# A nanobody against a DUF3303 domain-containing protein

The surface this nanobody covers on its target, a DUF3303 domain-containing protein, takes in part of a helix, the loop that follows it and a nearby strand.

Target sequence: MLFMVIEHFRGGNPLPVYNRFRSQGRLAPEGLTYVSSWVSEDLTTCYQVMETKERKLLDEWIANWNDVVDFEVVPVITSAEASSKVFRNGSE

Starting nanobody: EVQLVESGGGLVQPGRSLTLSCAASGFIEDYDFTGWYRQAPGKQRELVAAIFGGLPLYADSVKGRFTISRDNAKNSIYLQMNSLRPEDTALYYCAALGFDSPRDYWGQGTQVTVSS

Computed backbone of the complex, before any changes:
């Protein structure tokens, strides 16, 4: 399962997040994988793709960061997967 | 994938020195922070010393006493710990952390105990 995780740094402040990463790493539980991320040019928001077999692992990870980040979580699929669902399922 | 194996921990008296070694398998040069972290009982894991952008970073509590070095030929990271204090007692981890890495890599840890 893929998730687009939208991270709003609390108070628009990236420093607490980057300082914690430097000190402790991502704090992701086993089975939750970082795929890729992009940060807004004003350094207030991170758009991050995470992969896991269990939604619970994503919730555990979020709990390590909830004090410095406000989260939005969107289940996603790749464009290739979406295309396959739109055309193959509809044609079968 | 990276595997990290620490060695060199032990029981020492205050004021003495230890050298920690971390043998790595895999490329640690591709990581943003490579170095040493520690965790005392009941406390959060904290940075001790790491290499970032080819430069050493030190926690304020160890500046002037500890020195990190990397031997790329041996794929190894070292921590020279001088003037050890009881407050340095902790489990010491070698780590490779990357902003763009799929996961963090941590060793199993080596215990350092500073006691009279």
């Amino acid at each position: 399962m893929l998730f687009m995780v939208i991270e709003h740094f609390r108070g628009g402040n990236p420093l607490p997040v980057y300082n914690r990463f430097r000190s402790q790493g991502r704090l992701a539980p086993e089975g939750l994988t970082y795929v890729s991320s992009w940060v807004s040019e004003d350094l207030t928001t991170c758009y991050q793709v995470m992969e896991t077999k269990e939604r619970k692992l994503l919730d555990e990870w979020i709990a390590n960061w909830n004090d410095v980040v406000d989260f939005e979580v969107v289940p996603v699929i790749t464009s290739a997967e979406a295309s396959s669902k739109v055309f193959r399922n509809g044609s079968e | 994938e990276v595997q990290l194996v620490e060695s060199g921990g032990g029981l020492v008296q205050p004021g003495r020195s230890l050298t920690l070694s971390c043998a790595a398998s895999g490329f640690i040069e591709d990581y943003d922070f490579t170095g040493w972290y520690r965790q005392a009982p009941g406390k959060q894991r904290e940075l001790v010393a790491a290499i970032f952008g080819g430069l050493p970073l030190y926690a304020d509590s160890v500046k002037g006493r500890f020195t990190i070095s990397r031997d790329n030929a041996k794929n190894s990271i070292y921590l020279q710990m001088n003037s050890l204090r009881p407050e340095d007692t902790a489990l010491y981890y070698c780590a490779a952390l990357g902003f763009d890495s799929p996961r963090d890599y941590w060793g199993q840890g080596t215990q350092v105990t500073v006691s009279s």

Every structure and binding effect here comes from a computer model's assessment of the interface, and none is measured. Numbering runs sequentially along each chain, without an antibody scheme, and residues are the binder's unless assigned to the target. Each candidate is built on and compared with the template, the best design so far.

## CDR3 along the target's loop and strand

How is binding affected by Gly98Trp+Pro102Tyr, given that Gly98 grazes target Phe21 and Arg26, and Pro102 shares a backbone-to-backbone hydrogen bond with target Tyr34?

Very negatively, in the prediction, and no reliable binding position emerges. Tryptophan may crowd a tight space, or losing proline may loosen the loop, but the effects cannot be separated.

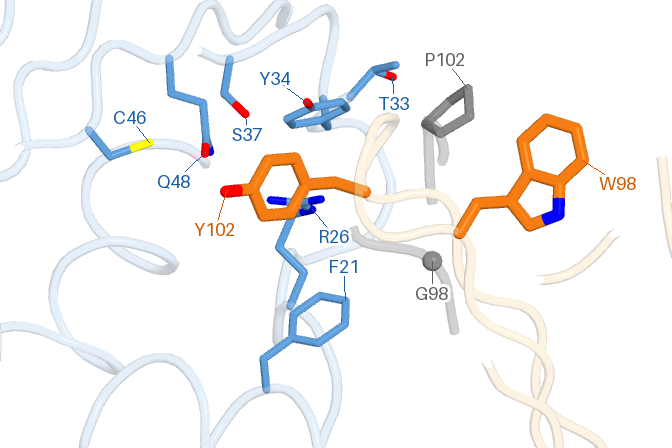
Gly98Trp+Pro102Tyr is laid onto the template's pose, with old side chains gray, new ones orange and target residues, including Phe21, Arg26 and Tyr34, blue. Each close-up shows one of several predicted models, with close polar atoms joined by dashes; a bond that most other predictions lack is treated as absent in the text.

Asp100 hydrogen-bonds to target Tyr34, so would Asp100Leu hurt the binder's grip?

Yes, it would greatly weaken predicted binding, leaving the nanobody's placement uncertain. A likely reason is that leucine's hydrocarbon side chain cannot make that bond.

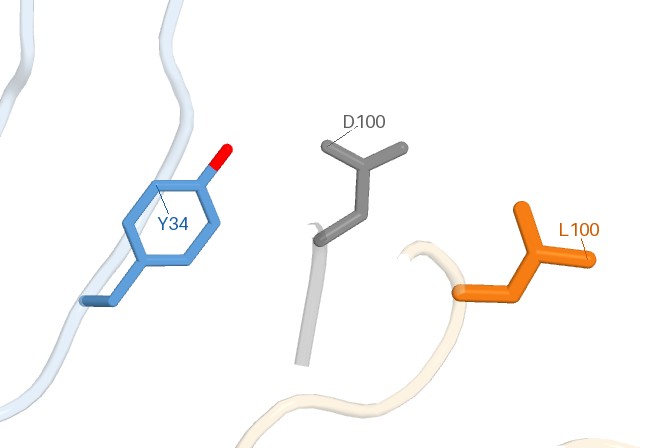
Asp100Leu is overlaid on the template's pose beside target Tyr34.

Phe99 rests against target Tyr18 and Phe21, and its backbone bonds to target Arg26. How does binding shift, if at all, with Phe99Tyr+Pro102His, which also replaces the proline bonded to target Tyr34?

It shifts sharply downward in the model, which finds no convincing complex. This pair alone cannot show whether the added hydroxyl or the lost proline is responsible.

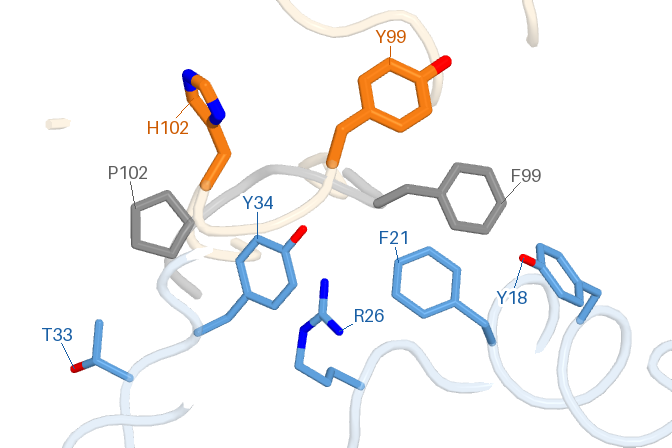
Phe99Tyr+Pro102His is overlaid on the template's pose near target Tyr18, Phe21, Arg26 and Tyr34.

## CDR2 and CDR3 at the target's helix

Leu57 in CDR2 only brushes target Arg22. Does Leu57Asp hurt binding?

No, it is predicted to help. Asp57 forms a salt bridge with target Arg22, and this charge pairing probably explains the gain, even though Arg103 loses its salt bridge to target Glu30. This candidate becomes the template.

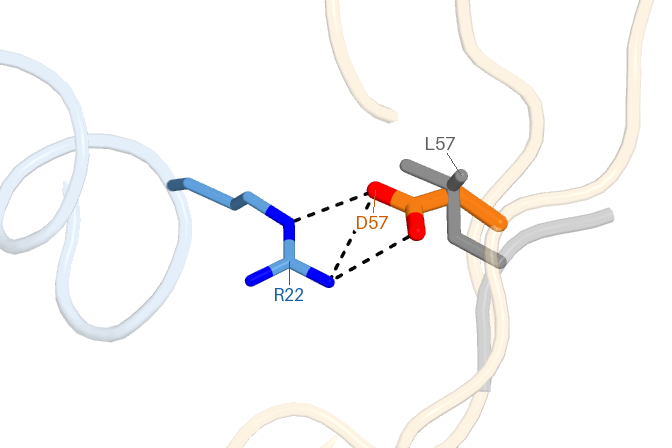
Leu57Asp is shown with target Arg22.

Should Phe99Tyr alone, altering the ring that lies against target Tyr18 and Phe21, go into an affinity-maturation round?

It is optional, as predicted binding is about the same, and the template keeps Phe99. Tyrosine preserves the packing, and its backbone bonds to target Tyr34 as well as Arg26. That tolerance points to Pro102His as the earlier problem, although the template has since changed.

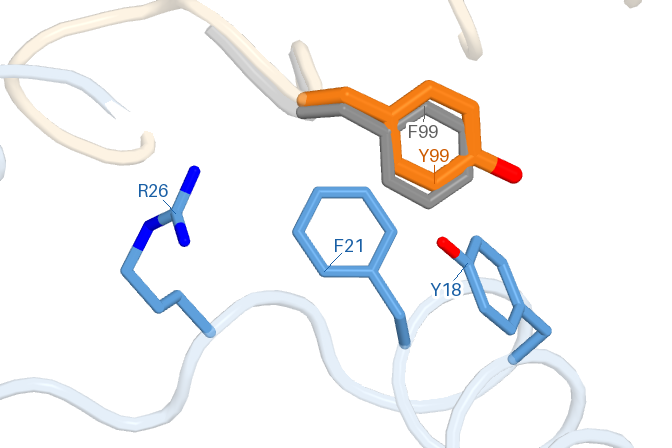
Phe99Tyr is shown with target Tyr18, Phe21 and Arg26.

## The rings of CDR1 and CDR3

Phe33 in CDR1 lies against target Phe21 and Arg22, while Asp100 bonds to target Tyr34. Is Phe33Glu+Asp100Asn likely to improve, impair or maintain binding?

It is expected to impair binding severely, and the model cannot place the nanobody with confidence. Putting a charge against the target's Phe21 ring could be costly, as could neutralizing Asp100.

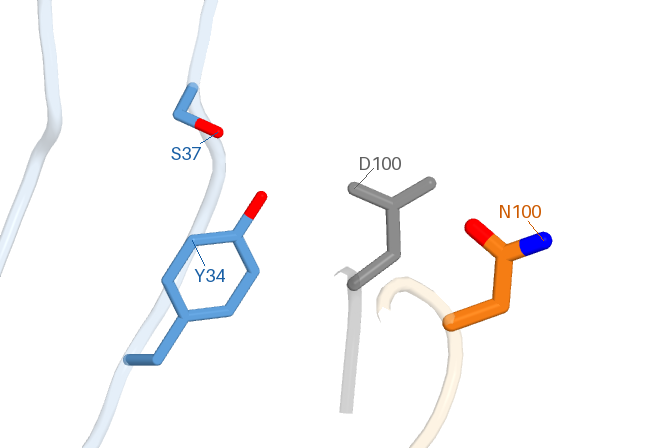
Asp100Asn is overlaid on the template's pose near target Tyr34 and Ser37.

How is binding affected by Phe99Val, which replaces the ring touching target Tyr18 and Phe21?

Negatively, by a large computed margin. Val99 keeps the contact with target Phe21 and the backbone bond to target Arg26, but no longer packs against target Tyr18. Since phenylalanine and tyrosine both serve, the position seems to need a ring large enough to span both target aromatics.

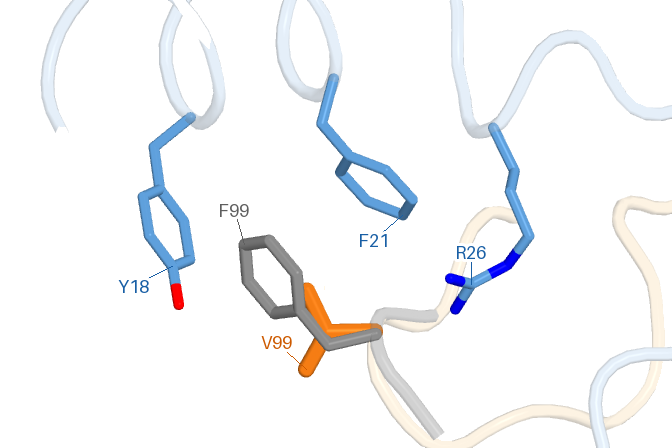
Phe99Val is shown with target Tyr18, Phe21 and Arg26.

## The base of CDR3

Asp104 nestles against target Gly25 and Arg26 and bonds to the backbone of target Arg26 and Leu27, while Pro102 pairs with target Tyr34. Would Pro102Val+Asp104Asn hurt the grip?

Yes, the modelled grip is far weaker, with no dependable arrangement of the chains. Valine may change the loop's shape, and asparagine may suit the target's backbone less well.

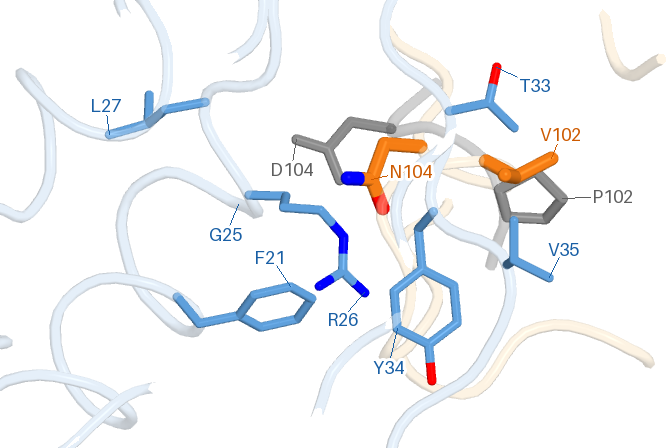
Pro102Val+Asp104Asn is overlaid on the template's pose near target Gly25, Arg26, Leu27 and Tyr34.

Arg103 now has no stable partner, whereas Asp104 holds the target's loop. Can you tell how binding shifts with Arg103Phe+Asp104Ser?

It shifts far downward in the prediction, and the complex is too uncertain to read. Short, neutral serine may fail to replace aspartate's bonds, though the new phenylalanine could also contribute.

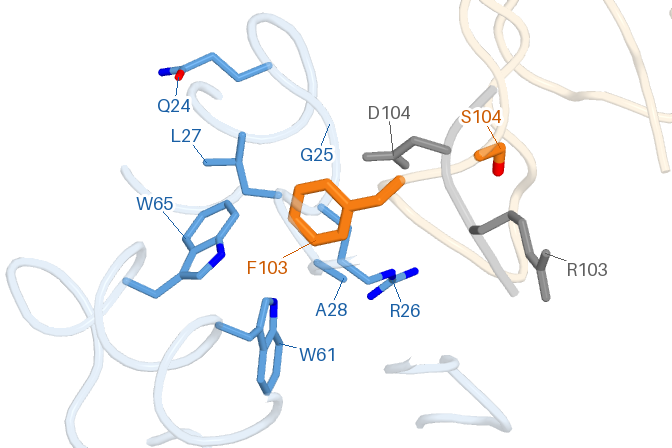
Arg103Phe+Asp104Ser is overlaid on the template's pose near target Gly25, Arg26 and Leu27.

## CDR1 and the interface rim

Does Phe33Ile, at the residue covering target Phe21 and Arg22, hurt binding?

Yes, it hurts predicted binding. Ile33 still touches both, but framework Leu47 loses its contact with target Arg22. A branched side chain may support the local packing less well than a flat ring.

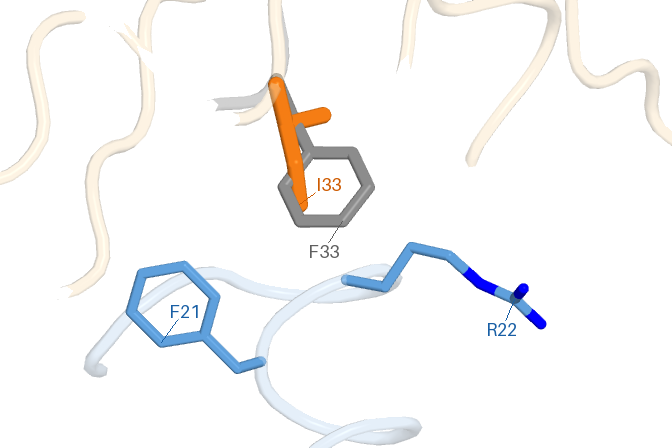
Phe33Ile is shown with target Phe21 and Arg22.

Leu55 in CDR2 makes no lasting target contact, and Ser101 in CDR3 skims target Arg26 and Tyr34. Should Leu55Gly+Ser101Leu go into affinity maturation?

No, it seems to undermine binding in the model. Gly55 stays clear of the target and Leu101 still only skims it, so the contacts do not explain the loss.

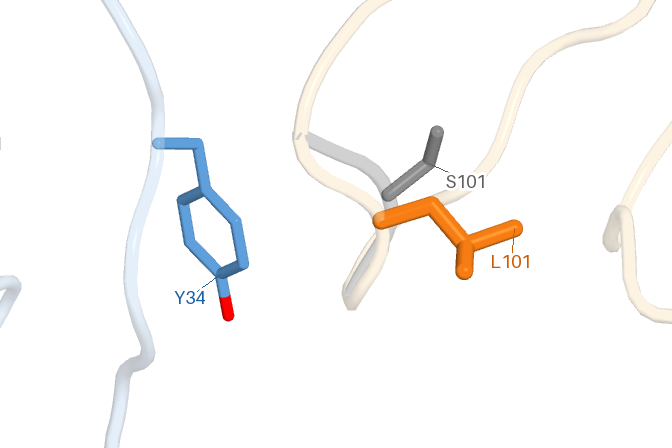
Ser101Leu is shown with target Tyr34.

Would you estimate that Phe33Tyr+Ser101Leu improves, impairs or maintains binding, with Phe33 lying on target Phe21 and Arg22, and Ser101 at the rim?

It likely impairs binding, by the computed result. Tyr33 keeps its packing against target Arg22 but loses target Phe21, while Leu101 remains peripheral. The hydroxyl may displace the ring, but Ser101Leu occurs in both weaker pairs and could be responsible too.

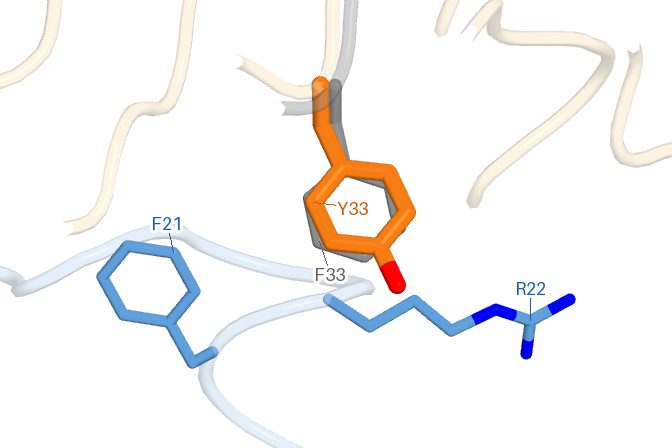
Phe33Tyr is shown with target Phe21 and Arg22.

How is binding affected by Ser101Lys, at that same serine bordering target Arg26 and Tyr34?

Positively, according to the model, and Lys101 joins Asp57 in the template. Lysine touches those residues just as lightly, so no new contact accounts for the gain.

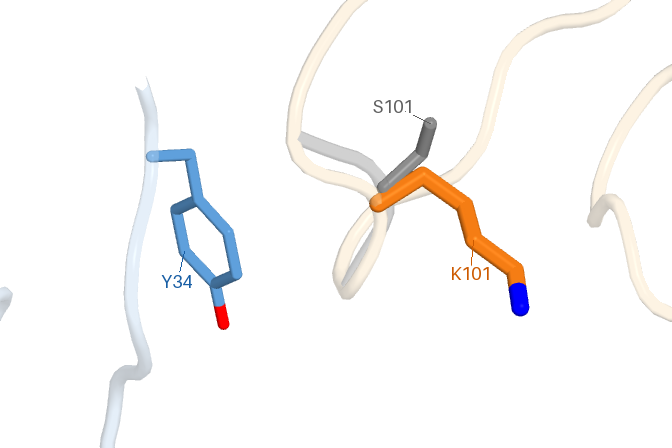
Ser101Lys is shown with target Tyr34.

## The aspartates facing the loop and helix

In this template Asp104 sits against target Gly25 and bonds to the backbone of target Arg26. Would Asp104Asn alone hurt the grip?

Yes, it would weaken predicted binding greatly. Asn104 merely brushes target Phe21, Gly25 and Arg26, and Pro102 loses its bond to target Tyr34. Asparagine is about aspartate's size, so the charged carboxylate, a stronger hydrogen-bond acceptor, probably matters. This also fits the pair containing Asp104Ser.

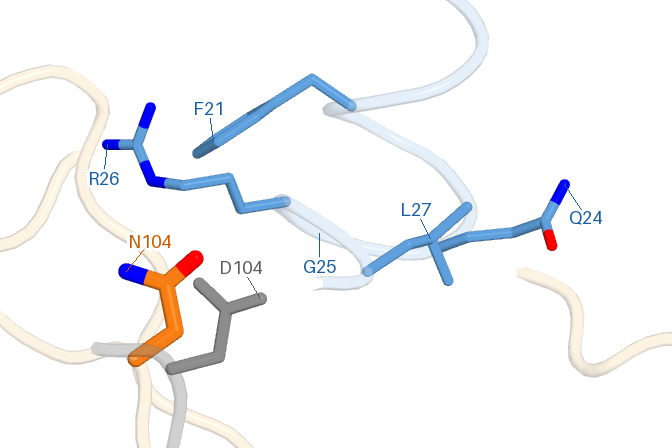
Asp104Asn is shown with target Phe21, Gly25, Arg26 and Leu27.

How does binding shift, if at all, with Asp57Thr, at the salt bridge to target Arg22?

It shifts steeply downward in the calculation. Thr57 hardly meets the arginine, much like the starting leucine, which suggests that polarity without negative charge is not enough.

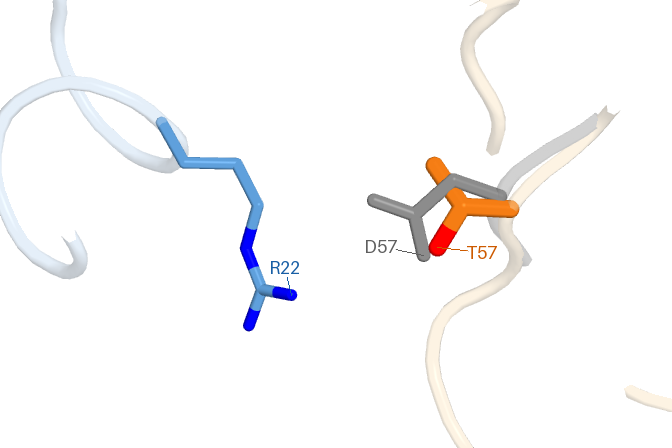
Asp57Thr is shown with target Arg22.

## CDR1 and CDR2 beyond the contact patch

Neither Glu29 in CDR1 nor Gly53 in CDR2 consistently touches the target. Does Glu29Asp+Gly53Arg hurt binding?

No, it helps in the prediction, and both swaps enter the template. Neither new residue gains a steady target contact, so the improvement is unexplained and cannot be credited to either alone.

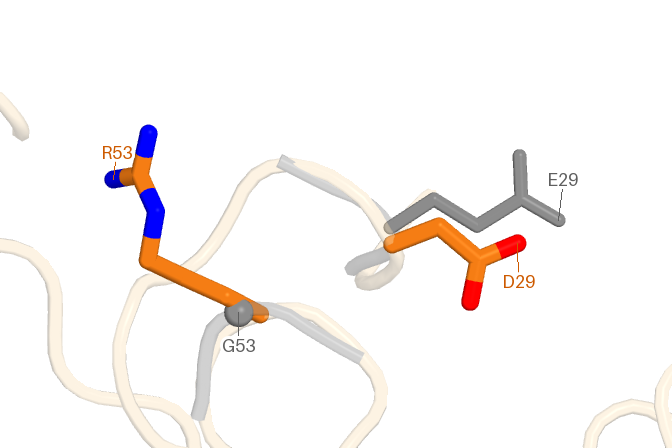
Glu29Asp+Gly53Arg is shown, with no target residue close enough to draw.

Should Thr34Ile, at a CDR1 residue with no regular target contact, go into affinity maturation?

It is optional, since computed binding seems unaffected. Ile34 likewise stays off the target, and the template keeps Thr34.

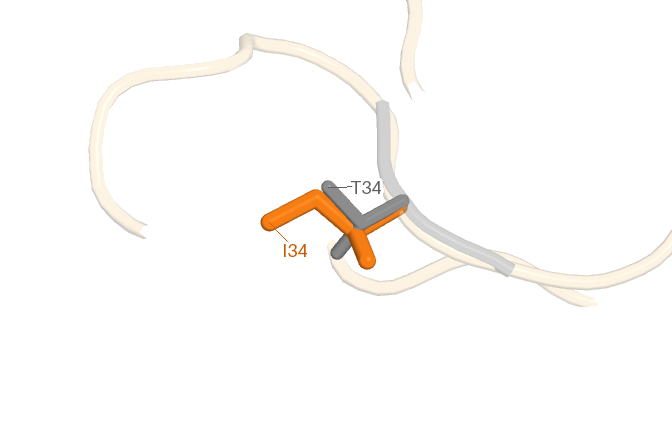
Thr34Ile is shown, with no target residue within drawing range.

## The whole interface

The best design carries Glu29Asp+Gly53Arg+Leu57Asp+Ser101Lys. It is predicted to bind far better than the start, with a confidently modelled interface.

Its sequence: EVQLVESGGGLVQPGRSLTLSCAASGFIDDYDFTGWYRQAPGKQRELVAAIFRGLPDYADSVKGRFTISRDNAKNSIYLQMNSLRPEDTALYYCAALGFDKPRDYWGQGTQVTVSS

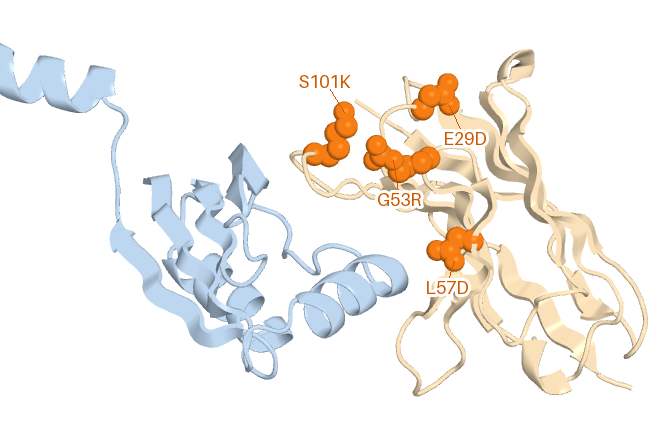
The final complex shows the target in pale blue and the binder in pale orange, with side chains that differ from the start as orange spheres.

What does this target want from a binder? At the target's helix, the predictions favor phenylalanine at binder position 33, phenylalanine or tyrosine at 99, and a negative charge at 57 facing target Arg22. The framework supports them: Leu47 lies against that arginine, and Tyr37 bonds to its backbone.

Along the target's loop and strand, they favor Asp104 for the backbone of target Arg26 and Asp100 for target Tyr34. Leu97 covers target Phe21 and Gly25. Gly98 and Pro102 add backbone bonds and look worth keeping, although they are only ever changed in pairs. Lys101 and the Asp29 and Arg53 pair are also favored, for reasons the contacts leave open.

The predictions argue against trading either contact ring for a smaller branched side chain, and against neutral replacements for the aspartates at 57, 100 and 104.